The target is the small ribosomal subunit protein bS6 from Alphaproteobacteria, a component of the bacterial ribosome. The binding site covers a face of its β-sheet and the neighbouring loops and helices, where hydrophobic side chains lie within a rim of charged ones.

Target sequence: MNKFEAVLLVSPEISNSQLNKELENFENLLANSKGKVINKENWGLKDLSFSIFNFKKAFYKYFQIEINGNEIKNLSKNLGQNDNILRHLFIRVEKHQELPTKLINEKE

The starting design is a 74-residue minibinder with three helices: SREELLEEFYEFRIVGDGELDEDGFPVEPSYEELIKLAKEIIAALRADPDPSPAAEALIAKLEKGIKILEALLQ

Computed backbone of the complex, before any changes:
Amino acid sequence: MNKFEAVLLVSPEISNSQLNKELENFENLLANSKGKVINKENWGLKDLSFSIFNFKKAFYKYFQIEINGNEIKNLSKNLGQNDNILRHLFIRVEKHQELPTKLINEKE
Amino acid sequence: SREELLEEFYEFRIVGDGELDEDGFPVEPSYEELIKLAKEIIAALRADPDPSPAAEALIAKLEKGIKILEALLQ
Repeated sequence: MNKFEAVLLVSPEISNSQLNKELENFENLLANSKGKVINKENWGLKDLSFSIFNFKKAFYKYFQIEINGNEIKNLSKNLGQNDNILRHLFIRVEKHQELPTKLINEKE
Repeated sequence: SREELLEEFYEFRIVGDGELDEDGFPVEPSYEELIKLAKEIIAALRADPDPSPAAEALIAKLEKGIKILEALLQ
């Protein structure tokens, strides 16, 4: 198992319900590759410095994951075929940074 | 050496989407495309005036991955 950190840039035009389904689909793809989510953060809606598919904003979702390094390209390929996931990036890390355990009243 | 750079890149391996081919299927991105994607993400995170510690740490990791990719292109 290798450690990766992921950023998913998701369409700004989908509803919160559709966004939750897309994130669940990602977690299912990961589980099918015998990977797992270690932690996650919602980074919210952010402006893009360059348009992606004519969008100037995207929802940023951050994941800390573990997956076999042999599976990361297949995960990336499957994710790239999803029209609601505008862009994605994984980076291999030696250790995940510790996430804050609380930011009381932080909005999602 | 190039072998040492490839080993270092494996330790900071960046994987992402690239351009689609003429039939609409994803192709494996070039090093230039990975650099462009990583820089876009860094720019968006740096525009946040109050980034999470995870975002700040990711910026640093992406910058290291970019430098390795740039060295591989030379």

Every structure and outcome described here is computed, and none comes from a binding experiment. Each variant is built on, and compared with, the best design so far, called the reference. At first this is the starting design.

## Variant 1: E40D

Glu40, in the binder's second helix, rests against Phe50 in a target loop. Shortening it by one methylene is predicted to be neutral, and the reference stands. Asp40 keeps both the negative charge and the contact with Phe50, which probably explains why the lost length matters little.

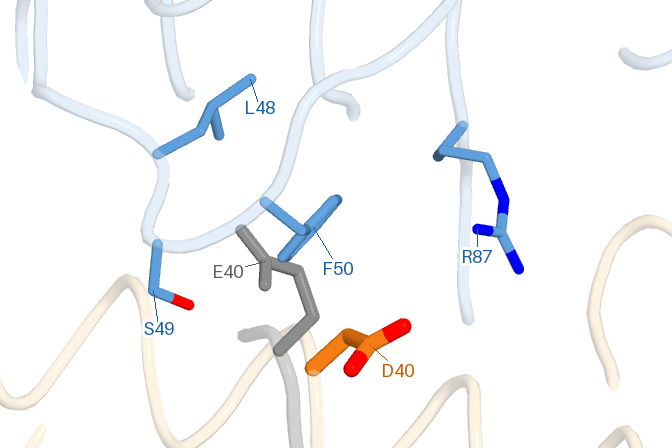
E40D near target Leu48, Ser49, Phe50 and Arg87, with the old side chain in gray, the new one in orange and target residues in blue. Here and below, any dashes link polar atoms that lie close in one sampled model; the text goes by what most predictions agree on, which may be fewer bonds.

## Variant 2: L37A

Binder Leu37, also in the second helix, lies against target Arg87 and Leu89. Trimming it to alanine is predicted to be deleterious, so leucine stays. Ala37 only grazes Arg87 and no longer reaches Leu89, while the binder's loop loses contacts with target Gly69, His88 and Phe90. A methyl group is likely too small to cover this hydrophobic part of the sheet.

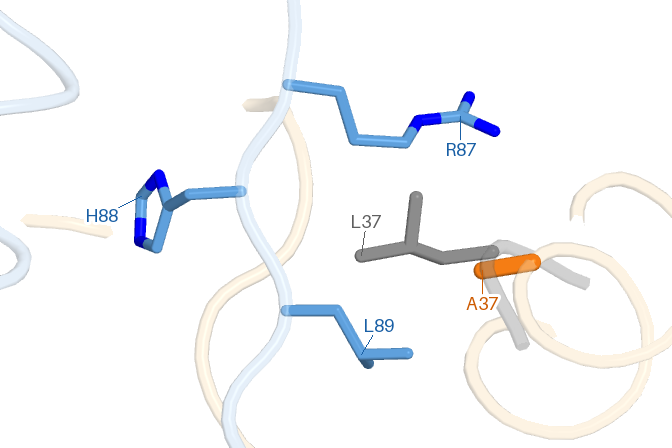
L37A beside target Arg87, His88 and Leu89.

## Variant 3: D17T

Asp17, in the loop after the binder's first helix, touches target Arg87 and His88, making a salt bridge and a backbone hydrogen bond to the arginine. The prediction for threonine is neutral, and it is not adopted. Of those interactions, Thr17 retains just the backbone hydrogen bond. The salt bridge seems dispensable here, although new contacts from binder Glu40 to target Leu48 and Ser49 may offset its loss.

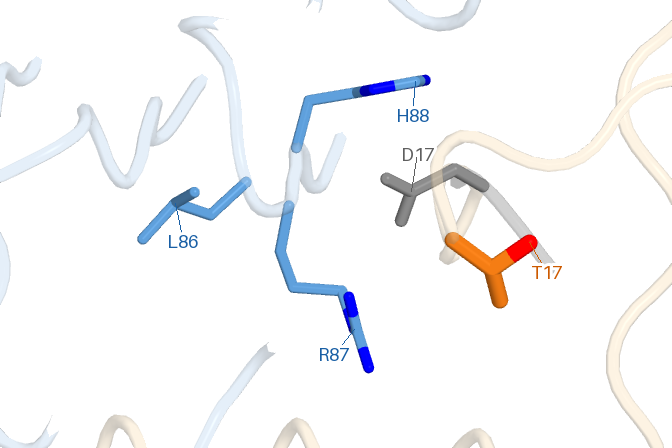
D17T beside target Leu86, Arg87 and His88.

## Variant 4: D17H and K61R

Binder Asp17, the partner of target Arg87 and His88, now changes together with Lys61 in the third helix. That lysine forms a salt bridge with target Glu5, touches Val93 and hydrogen-bonds to Gln97. Together the mutations are predicted to be neutral, and neither is kept.

His17 makes only glancing contact with target Leu86, Arg87 and His88, again suggesting that position 17 need not be acidic. Arg61 preserves the salt bridge and the Val93 contact but lacks the bond to Gln97. The neutral total could conceal opposing effects.

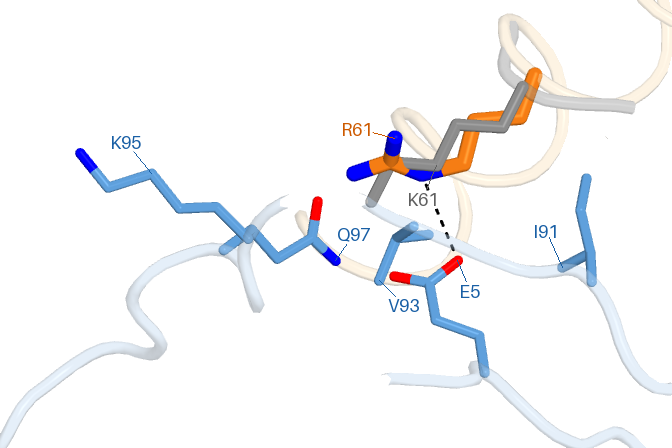
K61R among target Glu5, Ile91, Val93 and Gln97.

## Variant 5: A38S

Ala38, in the binder's second helix, just brushes target Leu89. Adding a hydroxyl is predicted to be neutral, leaving the reference unchanged. Ser38 meets Leu89 just as lightly, so this marginal position appears to accept either small side chain.

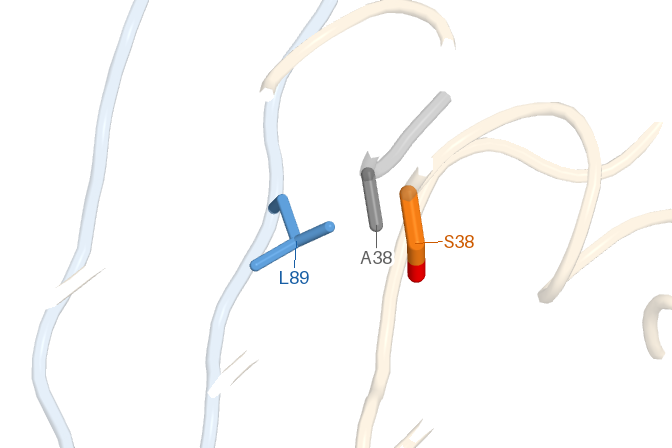
A38S next to target Leu89.

## Variant 6: A44G

Further along the second helix, binder Ala44 sits against target Tyr60. Removing its methyl group is predicted to be beneficial, and this variant becomes the reference.

Gly44 has only faint contact with target Asp47 and Tyr60. The gains appear in the binder's first helix, where Phe9 now touches target Gly69 and makes a backbone hydrogen bond to Arg92, and Glu11 meets target Glu94. Binder Arg13 loses its hydrogen bond to Gly69. Glycine usually destabilizes a helix, but here the space it frees may let the binder settle differently on the target.

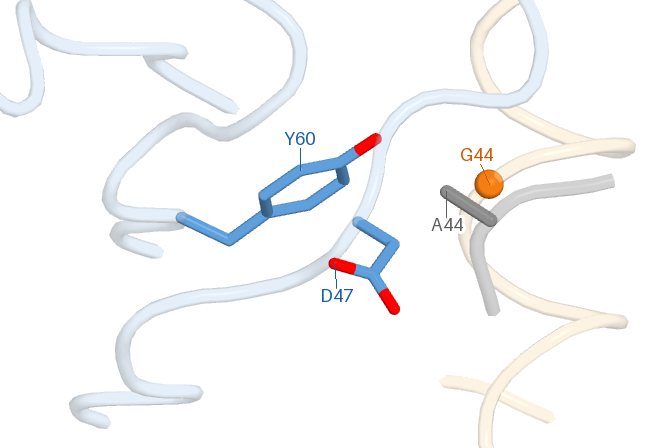
A44G beside target Asp47 and Tyr60.

## Variant 7: E11D and F12A

In the new reference, binder Glu11 touches target Glu94 despite their shared charge. Binder Phe12 lies against target Ile91 and forms a backbone-to-backbone hydrogen bond with Arg92. Shrinking both is predicted to be deleterious, and the pair is dropped.

Asp11 loses the direct contact with Glu94 but remains near its negative charge, and Ala12 is left skimming Arg92. Giving up contact while retaining repulsion is a plausible cost, though the two mutations cannot be judged separately.

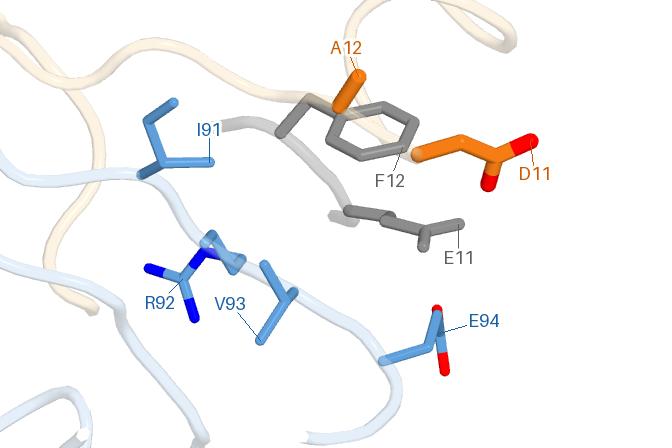
E11D and F12A along target Ile91, Arg92, Val93 and Glu94.

## Variant 8: A38V and P53M

Binder Ala38 lies at the fringe of target Leu89, and Pro53, early in the binder's third helix, touches target Pro100. The predicted effect of replacing both is strongly deleterious, so neither mutation carries forward.

Val38 has no lasting target contact, Met53 still meets Pro100, and the first-helix contacts that came with A44G disappear. The local contacts hardly explain so large a drop. A β-branched valine may crowd the fold, or proline may help define the start of its helix.

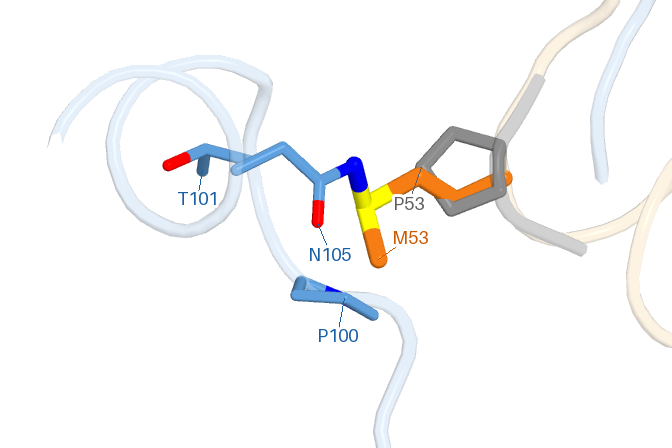
P53M near target Pro100, Thr101 and Asn105.

## Variant 9: R13D and E40Y

Binder Arg13 pairs its backbone with that of target Arg92 and sits near the likewise positive Lys73. Binder Glu40 touches target Phe50 and, in this reference, forms a salt bridge with Arg87. The combination is predicted to be deleterious and is set aside.

Asp13 keeps the backbone bond and leans on Arg92. Tyr40 reaches target Leu9, Leu48, Phe50 and Ile52 and hydrogen-bonds to the Phe50 backbone, but cannot form the salt bridge. That loss, or the charge reversal at position 13, may outweigh the added packing. A broader contact patch does not guarantee a better prediction.

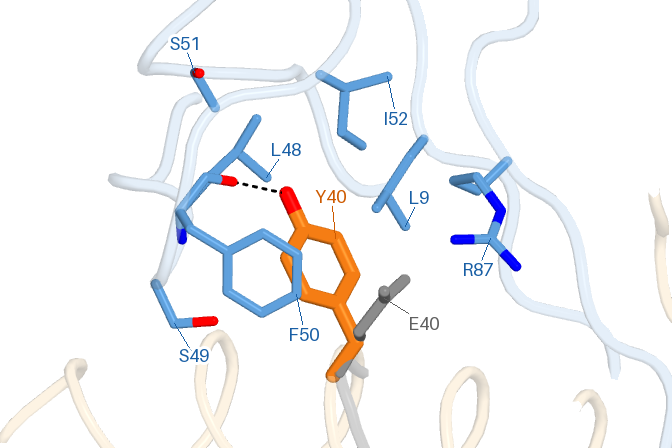
E40Y among target Leu9, Leu48, Phe50, Ile52 and Arg87.

## Variant 10: K61R

Binder Lys61, which touches target Val93 and forms a salt bridge with Glu5, now changes alone. In this setting arginine is predicted to be deleterious, and lysine remains.

Arg61 keeps the same partners, so its own contacts offer no explanation. The bulkier group may shift the binder, as Phe9 and Glu11 lose target contacts. The earlier neutral result included D17H and preceded A44G, which suggests that the cost depends on context.

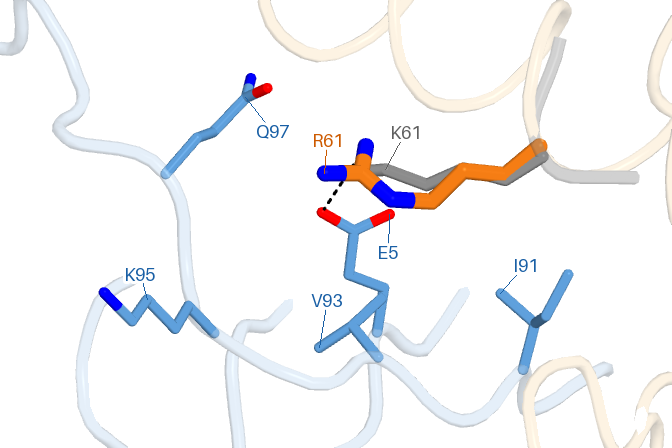
K61R with target Glu5, Ile91, Val93, Lys95 and Gln97.

## Variant 11: F12D and I14F

Binder Phe12 contacts target Ile91 and the Arg92 backbone, while Ile14, in the binder's loop, covers target Leu89 and Ile91. This double mutation is predicted to be deleterious, and the reference holds.

Asp12 leaves Ile91 for a salt bridge with target Arg92, a hydrogen bond to Asn2 and contact with Phe4. Phe14 still meets Leu89 and Ile91. The new polar bonds may not repay the cost of stripping water from aspartate, or the ring may fit less well than isoleucine.

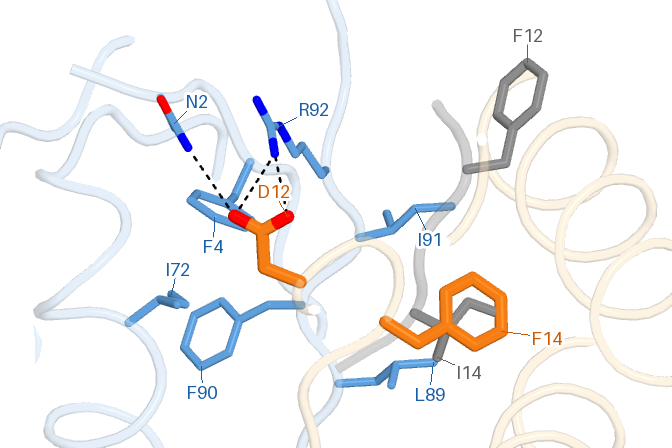
F12D and I14F near target Asn2, Phe4, Leu89, Ile91 and Arg92, with the old binder superimposed on the new pose.

## Variant 12: F12M

Here the sole change is at binder Phe12, the neighbour of target Ile91 and backbone partner of Arg92. Methionine is predicted to be deleterious, so the variant is discarded. Met12 still touches Ile91, but its backbone hydrogen bond is gone, as is the one from binder Phe9 to Arg92. With the surrounding sequence unchanged, the flexible side chain may hold this segment less well against the target strand.

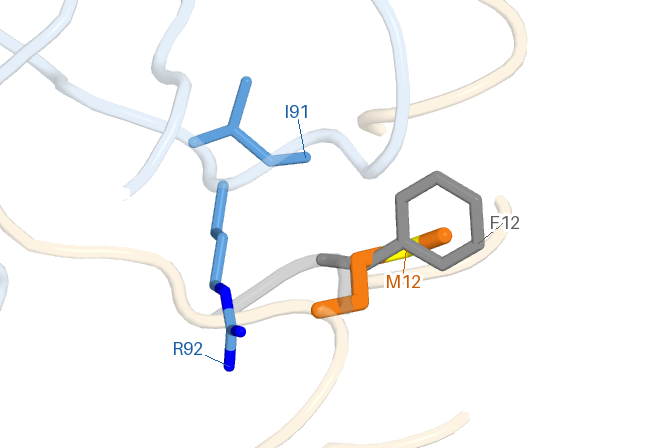
F12M beside target Ile91 and Arg92.

## Variant 13: F9D and A55V

Binder Phe9 touches target Gly69 and Arg92, with a backbone hydrogen bond to the latter, and binder Ala55 rests on target Trp43. A strongly deleterious effect is predicted, and both original residues stay.

Asp9 makes no stable contact with the target, and binder Phe12 loses its backbone bond to Arg92. Val55 remains against Trp43. Exchanging a ring for a charge may unseat the first helix, and valine may crowd the tryptophan, but this variant cannot apportion the loss.

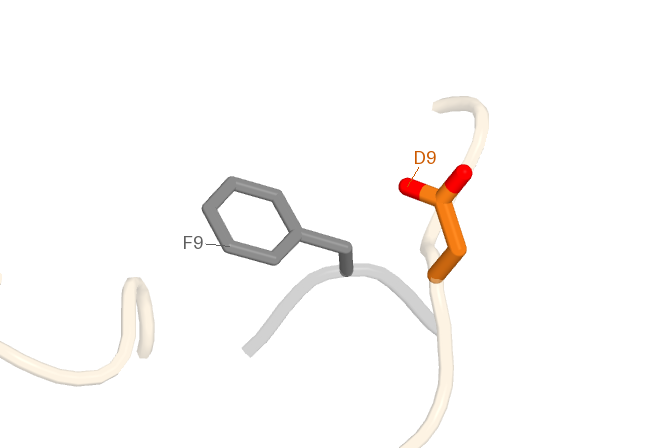
F9D, with the old binder superimposed on the new pose and no target residue near enough to show.

## Variant 14: Y10R and F12M

Binder Tyr10 has only slight contact with target Arg92. It changes along with Phe12, which touches target Ile91 and bonds to the Arg92 backbone. The pair is predicted to be beneficial, and both mutations join A44G in the reference.

Arg10 has no persistent target contact, and Met12 keeps the backbone bond while leaving Ile91. Binder Glu11 gains a backbone hydrogen bond to Arg92 and escapes the charge of target Glu94. Binder Arg13 settles against Arg92 and regains its bond to the Gly69 backbone.

Since F12M alone is deleterious, Y10R makes the difference in this background, perhaps by repositioning the end of the helix. Its effect without F12M is untested. Binder Phe9 loses its Gly69 contact and Arg92 hydrogen bond here too, so that loss alone cannot explain the earlier setbacks.

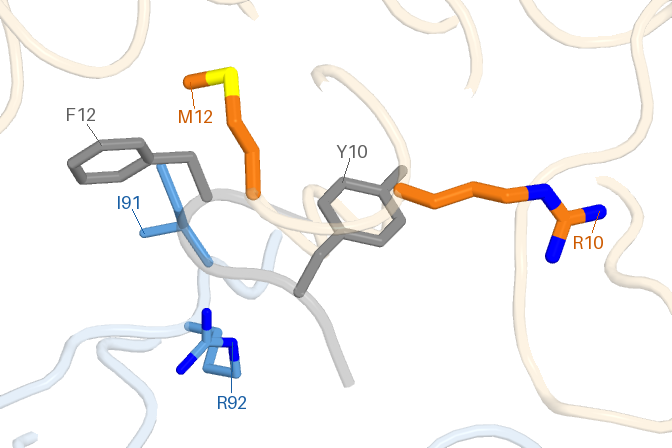
Y10R and F12M with target Ile91 and Arg92.

## Variant 15: E22N

Glu22, in the binder's loop, is only just within reach of target Lys73. Removing its charge is predicted to be neutral, and the mutation is not retained. Asn22 is similarly peripheral, suggesting that these opposite charges contribute little without closer contact.

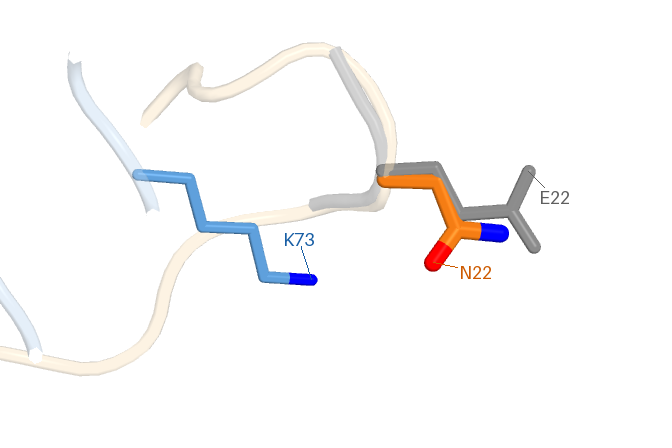
E22N near target Lys73.

## Variant 16: L37V and L62F

Both binder leucines touch target Leu89, and Leu37 also meets Arg87. Making one smaller and the other larger is predicted to be deleterious, so the reference keeps both.

Val37 retains its partners, and Phe62 reaches target Ile91 as well as Leu89. However, binder Ile14 loses contact with Leu89, and Arg87 trades its salt bridge with binder Asp17 for one with Glu40. The reshaped hydrophobic cluster may displace the loop. A cost from shortening Leu37 would agree with L37A, but L62F could also be responsible.

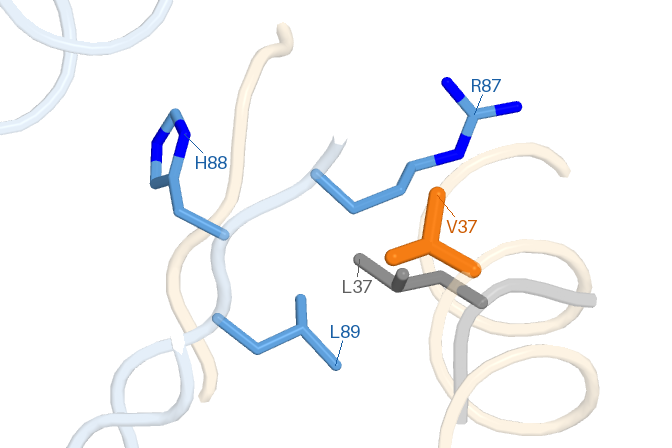
L37V beside target Arg87, His88 and Leu89.

## The final design

The best design overall is variant 14, which carries Y10R, F12M and A44G and is predicted to be far better than the start.

Final sequence: SREELLEEFREMRIVGDGELDEDGFPVEPSYEELIKLAKEIIAGLRADPDPSPAAEALIAKLEKGIKILEALLQ

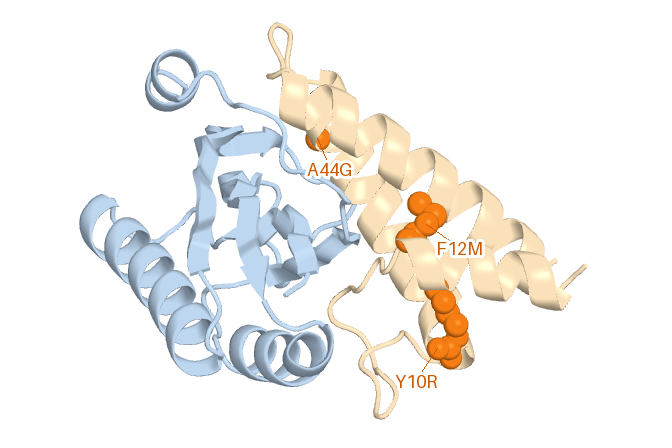
The final complex, with the target in pale blue, the binder in pale orange and the side chains that differ from the start as orange spheres.

## What this target wants from a binder

The predictions favor a hydrophobic centre in which binder Ile14, Leu37, Ile41 and Leu62 surround target Leu89, with the most direct evidence for leucine at position 37. Binder Leu45, Ala55 and Leu58 cover target Trp43, and glycine is preferred to alanine at position 44, beside target Tyr60.

They also favor backbone hydrogen bonds from binder positions 11, 12 and 15 to the target strand bearing Phe90 and Arg92. Side chains here are best chosen together, since methionine at 12 is favored only alongside Arg10. At the rim, binder Lys61 pairs with target Glu5, Asp48 with target Lys46, and Asp17 and Glu33 with target Arg87. Binder positions 17 and 22 tolerate other polar residues, 38 accepts alanine or serine, and 40 accepts either acid.

The predictions argue against cutting Leu37 down to alanine or introducing Arg61 alone. With less certainty, because the mutations come in pairs, they also disfavor aspartate at binder positions 9, 12 and 13, aromatic rings at 14, 40 and 62, valine at 38 and 55, and replacement of Pro53.